Scientist: The target is the molybdate ABC transporter substrate-binding protein from Bacillaceae.

Target sequence: MKKTNYIIGILFLAVLLSSCGANSQQKTVVYISAASSLKKPVTEWKERFEKTHKDIEIKTNFGASGILINQIKNGAPADLMFSAQSIRRFISDDDKIDIKKEEIIASNELVFVSGMKVDSPVDSIEDIPSTAKLGIGNPDMVPAGYYAKKALQKVNHSKVKIIYSQNAVHLKGLIETGAVEYAIMYRTDALENQRINIIKNIPSNWYPAIQYPLYSITEKKAAKQFMTYVRSKEGQKVLKKYNFRESVNN

Starting minibinder sequence: SDEEYRKKIKKYIKFVQEQIKNKMKEHPELRKEALLLFKAVTKLRKILGNRKKLKKIDNLLYQISIGFEEGMNKKDLKGYTKMVKKLIKQ

Backbone model:
């Protein structure tokens, strides 16, 4: 009895010590939900962070922000949510998500662009000739269109023919085919397309700041460590690599 | 007024229907899932008489439109179809 109990106790302790001593087999998991538009920077952050934090595994779920929020409301695991939009539009008064912290981790800008085949493009929106068209997202339904409409209030555009697009992909198609000669779009979208000529940045004080919020859903220490990395110089270099701006204090 | 708000929501239904149609044209591999969402969004017209649901319908249509901005994949199309059907069921 006593010798058997010591042997069982020793074996149980050895199993526990092996689990603790084999740090590569027992990992703390951090669950990240992220908008698909942030997939590239979030994936690279995960890979770089895991190289220096062997005891932590990052599990990612990418999708549309409304789907991600709905999944979290229905009990999907999430420690962090990287959103492309404020979640306030996605949450009704009856819906409660327990947000521990909100912070802005990135920003974007509007740019004035032309198609690559436009001969001698104008330098400003007010100089667009009446024979040409300016594409923007639908201001009621497309976030980039909302911001573009706000920016347009700062210039005389009464003679400019404006064409509304359904989303960024549609607007890129309009500019690429020459259906519109000019557009206002996100800097990140324009920089991803070699067939779009960036004429200039739209002044940032012409529209509300375009911000990418991060929502902390839990207080997990490993999630806080990940966010420390994201805020670091190395984490911010990843963000810049994918053409996002650092957050602006607004 | 409620009638002006219903008229605006009808415009948004048409806008989202066009987004879905274009998604099916550009991505034939998503046609099944996109068609299911199209049918579900179309049925939202049947519940516009429920004043208490108008804000929820408006918000859901905006969420779907944002999804097309963010890059609507197969899982997103399925997820939104479920959300629309749940709203109709009351």

None of these binders has been made or tested, so all structures and binding effects are predictions.

What does aspartate in place of Asn22, on the binder's first helix, do in the first round?

Colleague: The design is predicted to bind more weakly, so the starting sequence remains the running best. Asn22 hydrogen-bonds to the target's loop residue Gln166, which aspartate only grazes. An amide can both donate and accept hydrogen bonds, whereas a carboxylate only accepts, which may explain the loss.

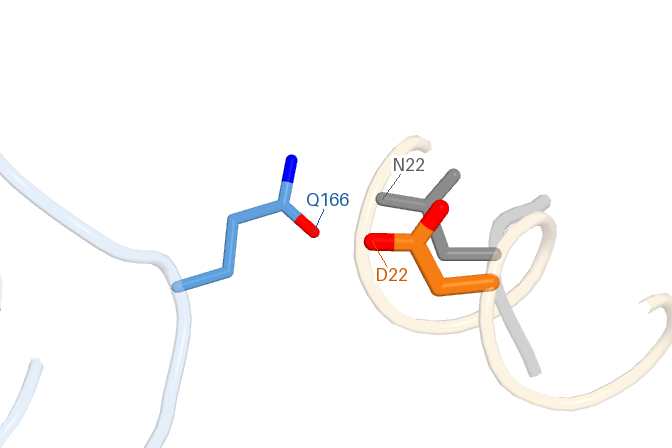
Aspartate in place of Asn22 near target Gln166, with the old side chain gray, the new one orange and the target blue. Dashes in these pictures mark polar contacts in a single prediction; a bond that most other predictions lack is treated as absent in the text.

Scientist: What about phenylalanine in place of Tyr12, on the same helix?

Colleague: That version is predicted to bind more weakly and is set aside. Tyr12 rests against target Asp140 and Met141, but without the hydroxyl the ring keeps only Met141. Binder Ser65 also loses its packing against target Met141, as does binder Ile66 against target Phe90, so the cost may be spread across the interface.

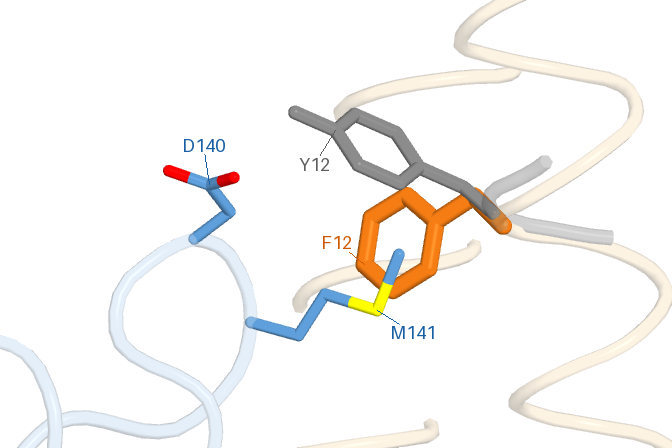
Phenylalanine in place of Tyr12, with target Asp140 and Met141.

Scientist: And methionine in place of Tyr80, on the fourth helix?

Colleague: With methionine, the design is predicted to bind more tightly and becomes the running best. Tyr80 lies against target Ala64, Gly66 and Ile67, while methionine touches only Ile67. A flexible, nonpolar chain may suit that isoleucine better than a rigid ring with a polar tip, though the contacts alone don't explain the gain.

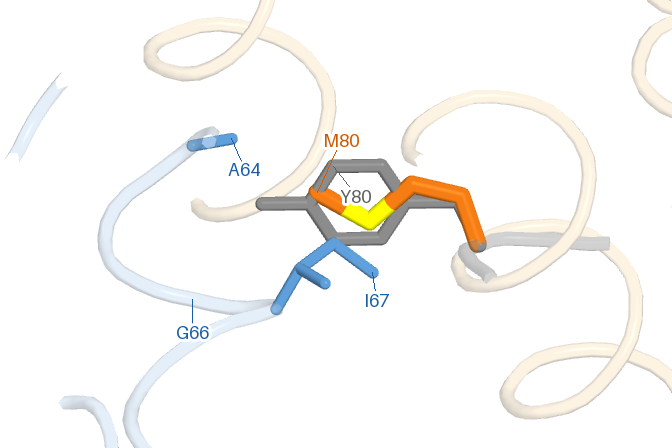
Methionine in place of Tyr80, with target Ala64, Gly66 and Ile67.

Scientist: With Met80 kept, how does alanine in place of Ser65 on the binder's third helix fare?

Colleague: It is predicted to bind more weakly, so serine stays. Both residues sit against target Met141, but only serine has a hydroxyl to hydrogen-bond to its backbone. Losing that bond probably outweighs a new contact between binder Gln63 and target Gly66.

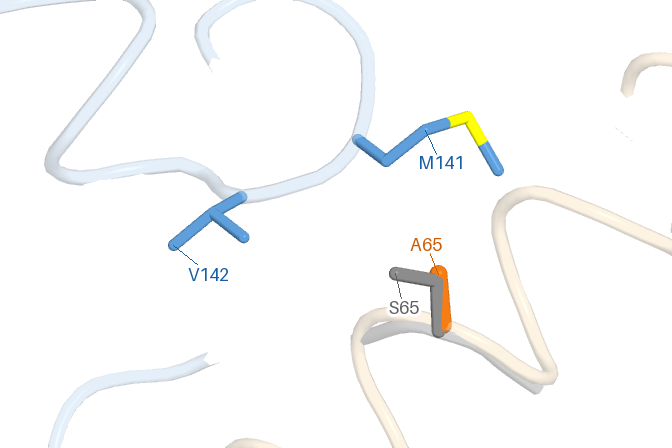
Alanine in place of binder Ser65, with target Met141 and Val142.

Scientist: What comes of tyrosine in place of Phe68, also on the third helix?

Colleague: The binder is predicted to bind much more weakly, and Phe68 is retained. Phenylalanine hardly reaches target Asn167, whereas tyrosine presses against it, and binder Gln63 gains contact with target Gly66. Those additions don't account for such a large loss. One possibility is that the hydroxyl is partly buried without a hydrogen-bond partner.

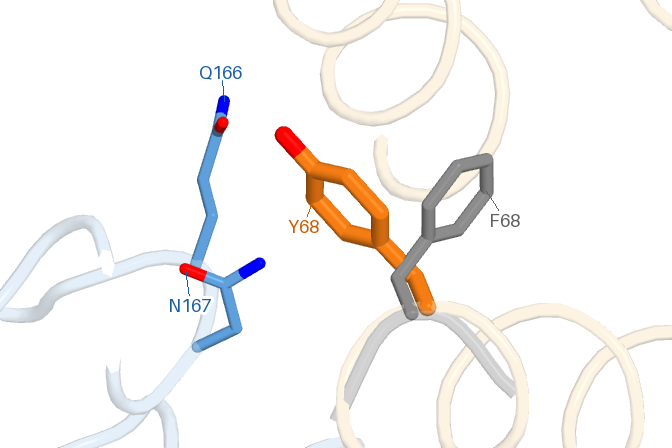
Tyrosine in place of Phe68, with target Gln166 and Asn167.

Scientist: The next round pairs serine in place of Glu18 with serine in place of Met83. What happens?

Colleague: This variant is predicted to bind more weakly, and neither substitution is kept. On the first helix, Ser18 hydrogen-bonds to target Gln166, which Glu18 only brushes. On the fourth, Ser83 trades methionine's packing against target Asn70 for a hydrogen bond. Such bonds compete with water and may not repay the lost packing, but the two effects can't be separated.

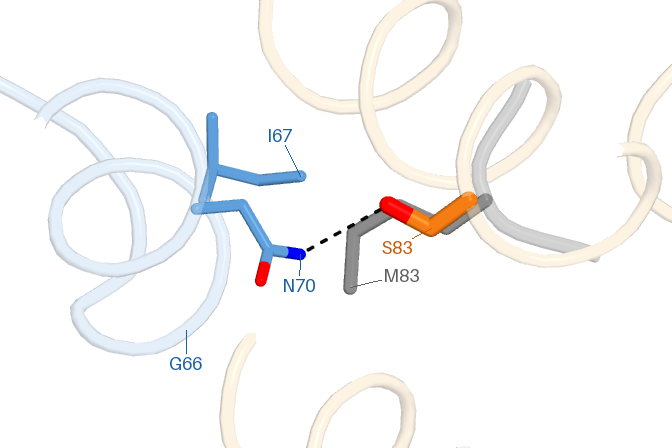
Serine in place of Met83, with target Gly66, Ile67 and Asn70.

Scientist: What about leucine in place of Met83, by itself?

Colleague: Again the design is predicted to bind more weakly, so Met83 stays. Leucine still lies against target Asn70, and binder Gln63 picks up target Gly66, leaving no obvious cause in the contacts. Methionine's longer, unbranched chain may simply fit this target helix better.

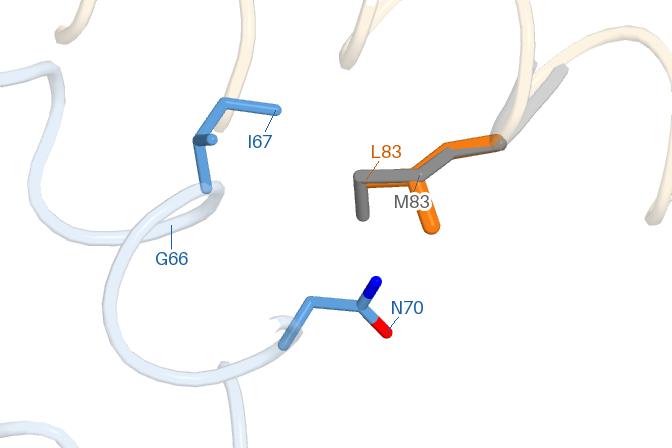
Leucine in place of Met83, with target Gly66, Ile67 and Asn70.

Scientist: How does aspartate in place of Glu69, on the third helix, turn out?

Colleague: It is predicted to bind more tightly, and Asp69 joins Met80 in the running best. Both acids contact target Asn167 and hydrogen-bond to the backbone of target Ala168. Glutamate, however, brings its negative charge close to target Asp189. Aspartate is one methylene shorter, so it likely eases the repulsion while preserving the bond.

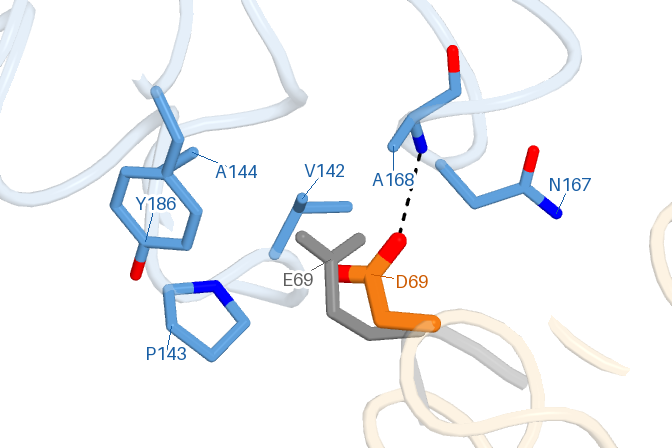
Aspartate in place of Glu69, with target residues including Pro143, Asn167 and Ala168.

Scientist: And leucine in place of Phe15, together with isoleucine in place of Tyr62?

Colleague: That combination is predicted to bind more weakly and is dropped. From the first helix, Phe15 nestles among target Asn138, Met141, Val142 and Gln166, while leucine only skims the first two. From the third, Tyr62 leans on target Arg89 and Met141, while isoleucine just brushes those and Asp140. The broad rings probably fill space that smaller side chains leave empty, though neither substitution is isolated here.

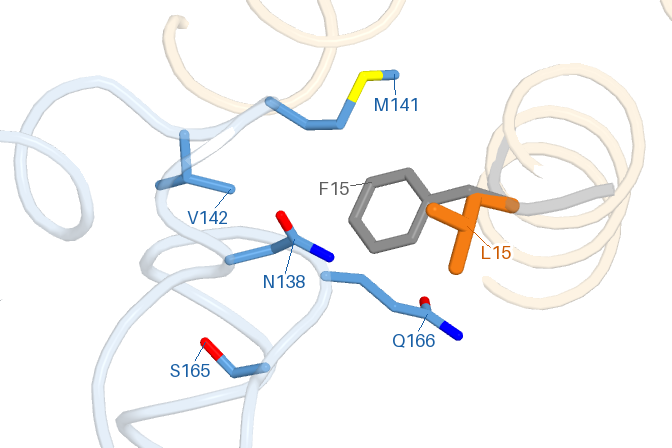
Leucine in place of Phe15, with target Asn138, Met141, Val142, Ser165 and Gln166.

Scientist: What follows from serine in place of Phe15 and tryptophan in place of Glu26, both on the first helix?

Colleague: The result is predicted to bind far more weakly, leaving the running best unchanged. No reliable bound arrangement emerges, so there are no new contacts to interpret. Serine can hardly replace Phe15's packing across the target's loops, and tryptophan adds bulk where Glu26 only grazes target Val169. Either or both could be responsible.

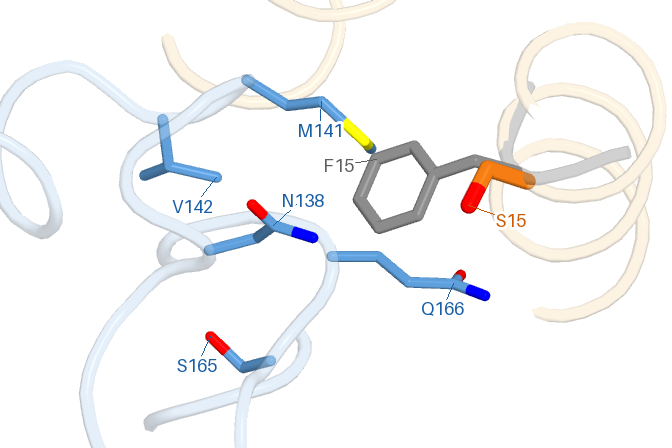
Serine in place of Phe15, with target Asn138, Met141, Val142, Ser165 and Gln166.

Scientist: What about aspartate in place of Tyr12, along with threonine in place of Asn59?

Colleague: This design is predicted to bind more tightly, and both substitutions enter the running best. Asp12 keeps the contact with target Met141 but gives up target Asp140. On the third helix, Asn59 hydrogen-bonds to target Arg89 in the starting design but scarcely meets it by this round. Threonine instead settles against target Phe90, whose ring may suit its methyl group. That could offset the loss of Asp140, also seen with Phe12, but neither substitution can be credited alone.

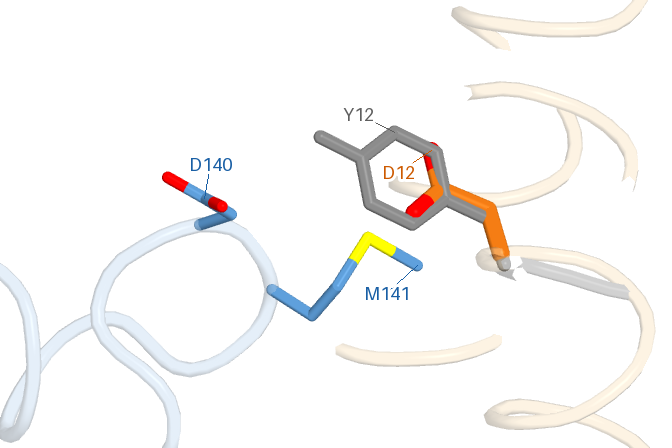
Aspartate in place of Tyr12, with target Asp140 and Met141.

Scientist: On the fourth helix, what does glutamine in place of Lys75 do?

Colleague: The binder is predicted to bind about as tightly as before, and Lys75 stays. Lysine hydrogen-bonds to Asn61 on a target strand, while glutamine loses that bond and lightly touches target Gln71. This suggests that the bond adds little, perhaps because holding a flexible lysine still has its own cost.

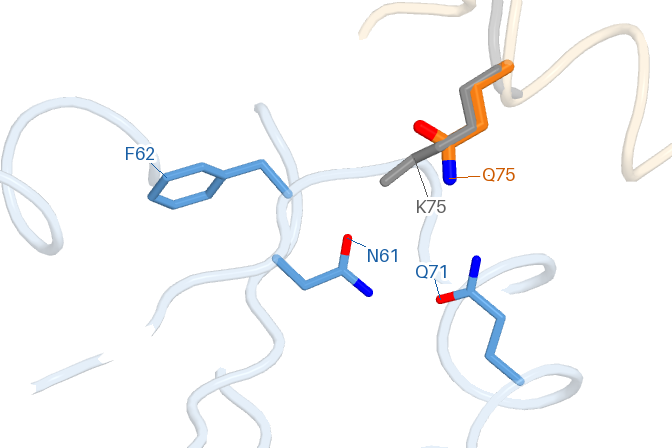
Glutamine in place of Lys75, with target Asn61, Phe62 and Gln71.

Scientist: And aspartate in place of Glu18?

Colleague: Predicted binding is essentially unchanged, so the running best keeps Glu18. Both acids make only glancing contact with target Gln166. With the charge preserved and little packing at stake, shortening the side chain seems to matter little.

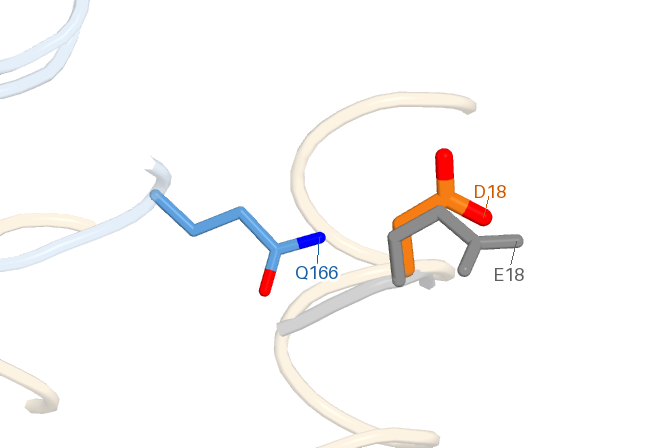
Aspartate in place of Glu18, with target Gln166.

Scientist: How does the round with tryptophan in place of the binder's Ser65 go?

Colleague: That design is predicted to bind much more weakly and is discarded. It can't be placed on the target with any confidence. Serine fits against target Met141 and bonds to its backbone, so a bulky indole probably both disrupts the bond and crowds the loop. That would fit the milder loss with alanine, which only removes the hydroxyl.

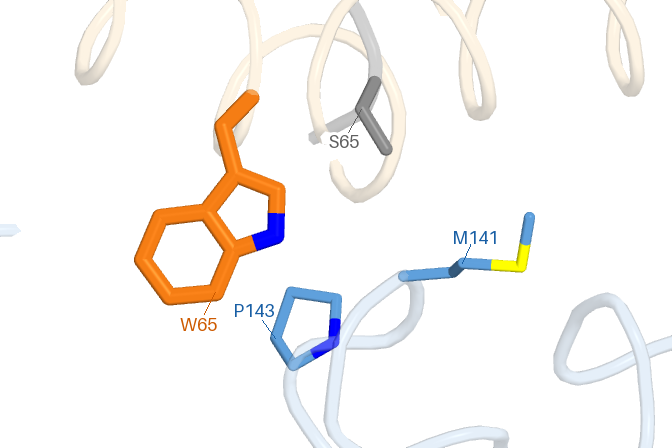
Tryptophan in place of binder Ser65, with target Met141 and Pro143.

Scientist: What about phenylalanine in place of Asp69?

Colleague: It is predicted to bind far more weakly, so Asp69 remains. The ring meets target Pro143, Ala168 and Tyr186, and binder Glu70 gains packing against target Ala84 and a hydrogen bond to target Gln85. But aspartate's contact with target Asn167 and its bond to the Ala168 backbone are gone. Glutamate makes that bond too, suggesting that this site needs an acceptor more than extra nonpolar surface.

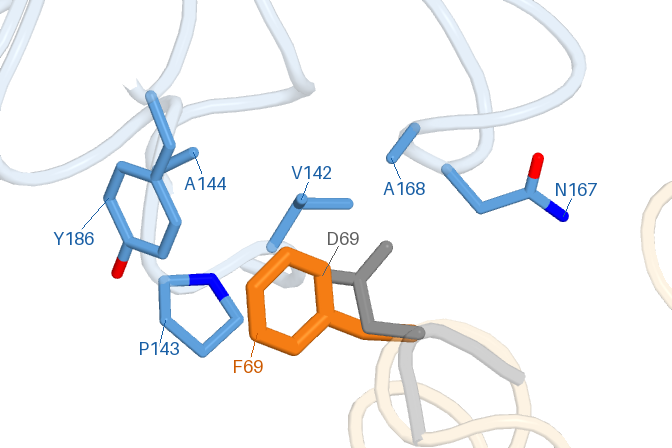
Phenylalanine in place of Asp69, with target residues including Pro143, Asn167, Ala168 and Tyr186.

Scientist: And alanine in place of Val16, combined with glutamine in place of Tyr62?

Colleague: With both, the design is predicted to bind much more weakly, and neither is carried forward. On the first helix, Val16 brushes target Met141, while alanine has no lasting contact. Tyr62 now lies against target Arg89, Phe90 and Met141, and glutamine exchanges all that for a hydrogen bond to the backbone of target Asp140. Binder Gln63 also gains a bond to the backbone of target Phe90. Lost aromatic packing is a plausible cause, though Ala16 may contribute.

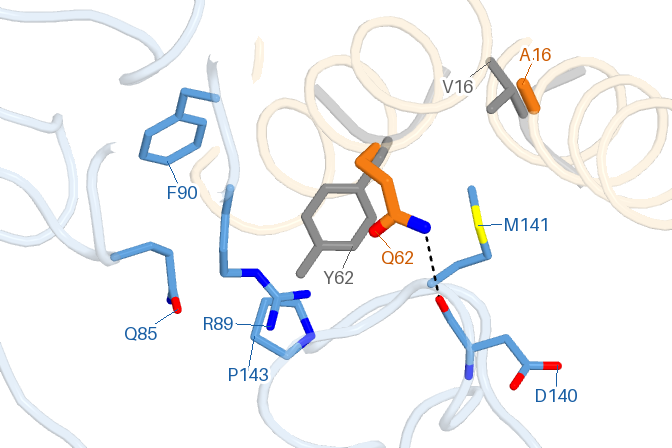
Glutamine in place of Tyr62 and alanine in place of Val16, with target residues including Arg89, Phe90, Asp140 and Met141.

Scientist: Which design is best overall?

Colleague: The one with aspartate in place of Tyr12, threonine in place of Asn59, aspartate in place of Glu69 and methionine in place of Tyr80. It is predicted to bind much more tightly than the starting design, and its interface is modelled with confidence.

Final sequence: SDEEYRKKIKKDIKFVQEQIKNKMKEHPELRKEALLLFKAVTKLRKILGNRKKLKKIDTLLYQISIGFDEGMNKKDLKGMTKMVKKLIKQ

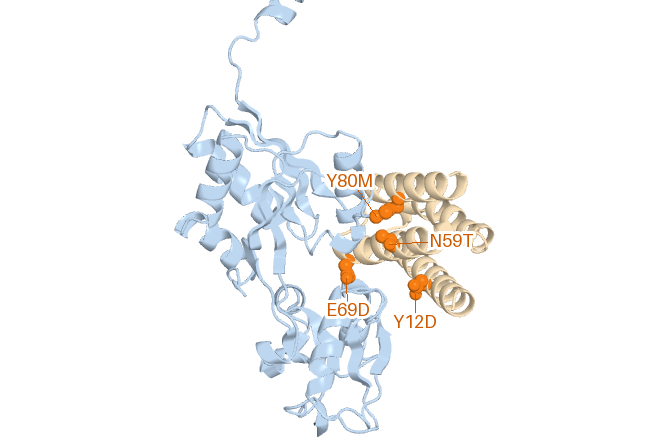
The whole final complex, with the target pale blue, the binder pale orange and the side chains that differ from the start as orange spheres.

Scientist: So what does this target want from a binder?

Colleague: The predictions favor close packing around the target's Met141 and Phe90. Aromatic rings at binder positions 15 and 62 appear to supply much of it, although both are changed only alongside other substitutions. Asp12 and Thr59 are favored as a pair. Flexible methionines suit binder positions 80 and 83, against target Ile67 and Asn70.

They also favor compact polar side chains on the binder: Asn22 for target Gln166, Ser65 for the backbone of target Met141, and Asp69 for the backbone of target Ala168. Binder Gln19, Glu70 and Asp76 add further bonds to the target's backbone, and binder Gln63 and Ile66 add packing, but no round varies them. Positions 18 and 75 seem to tolerate conservative changes.

In the binder, the predictions argue against shrinking the rings at 15 and 62, placing an acid at 22, adding bulk at 65 or adding a hydroxyl at 68. At 69, they disfavor both a nonpolar ring and a longer acid that approaches target Asp189. Extra contacts alone are a poor guide here: the predictions favor side chains whose size, charge and hydrogen bonding match the spot they face.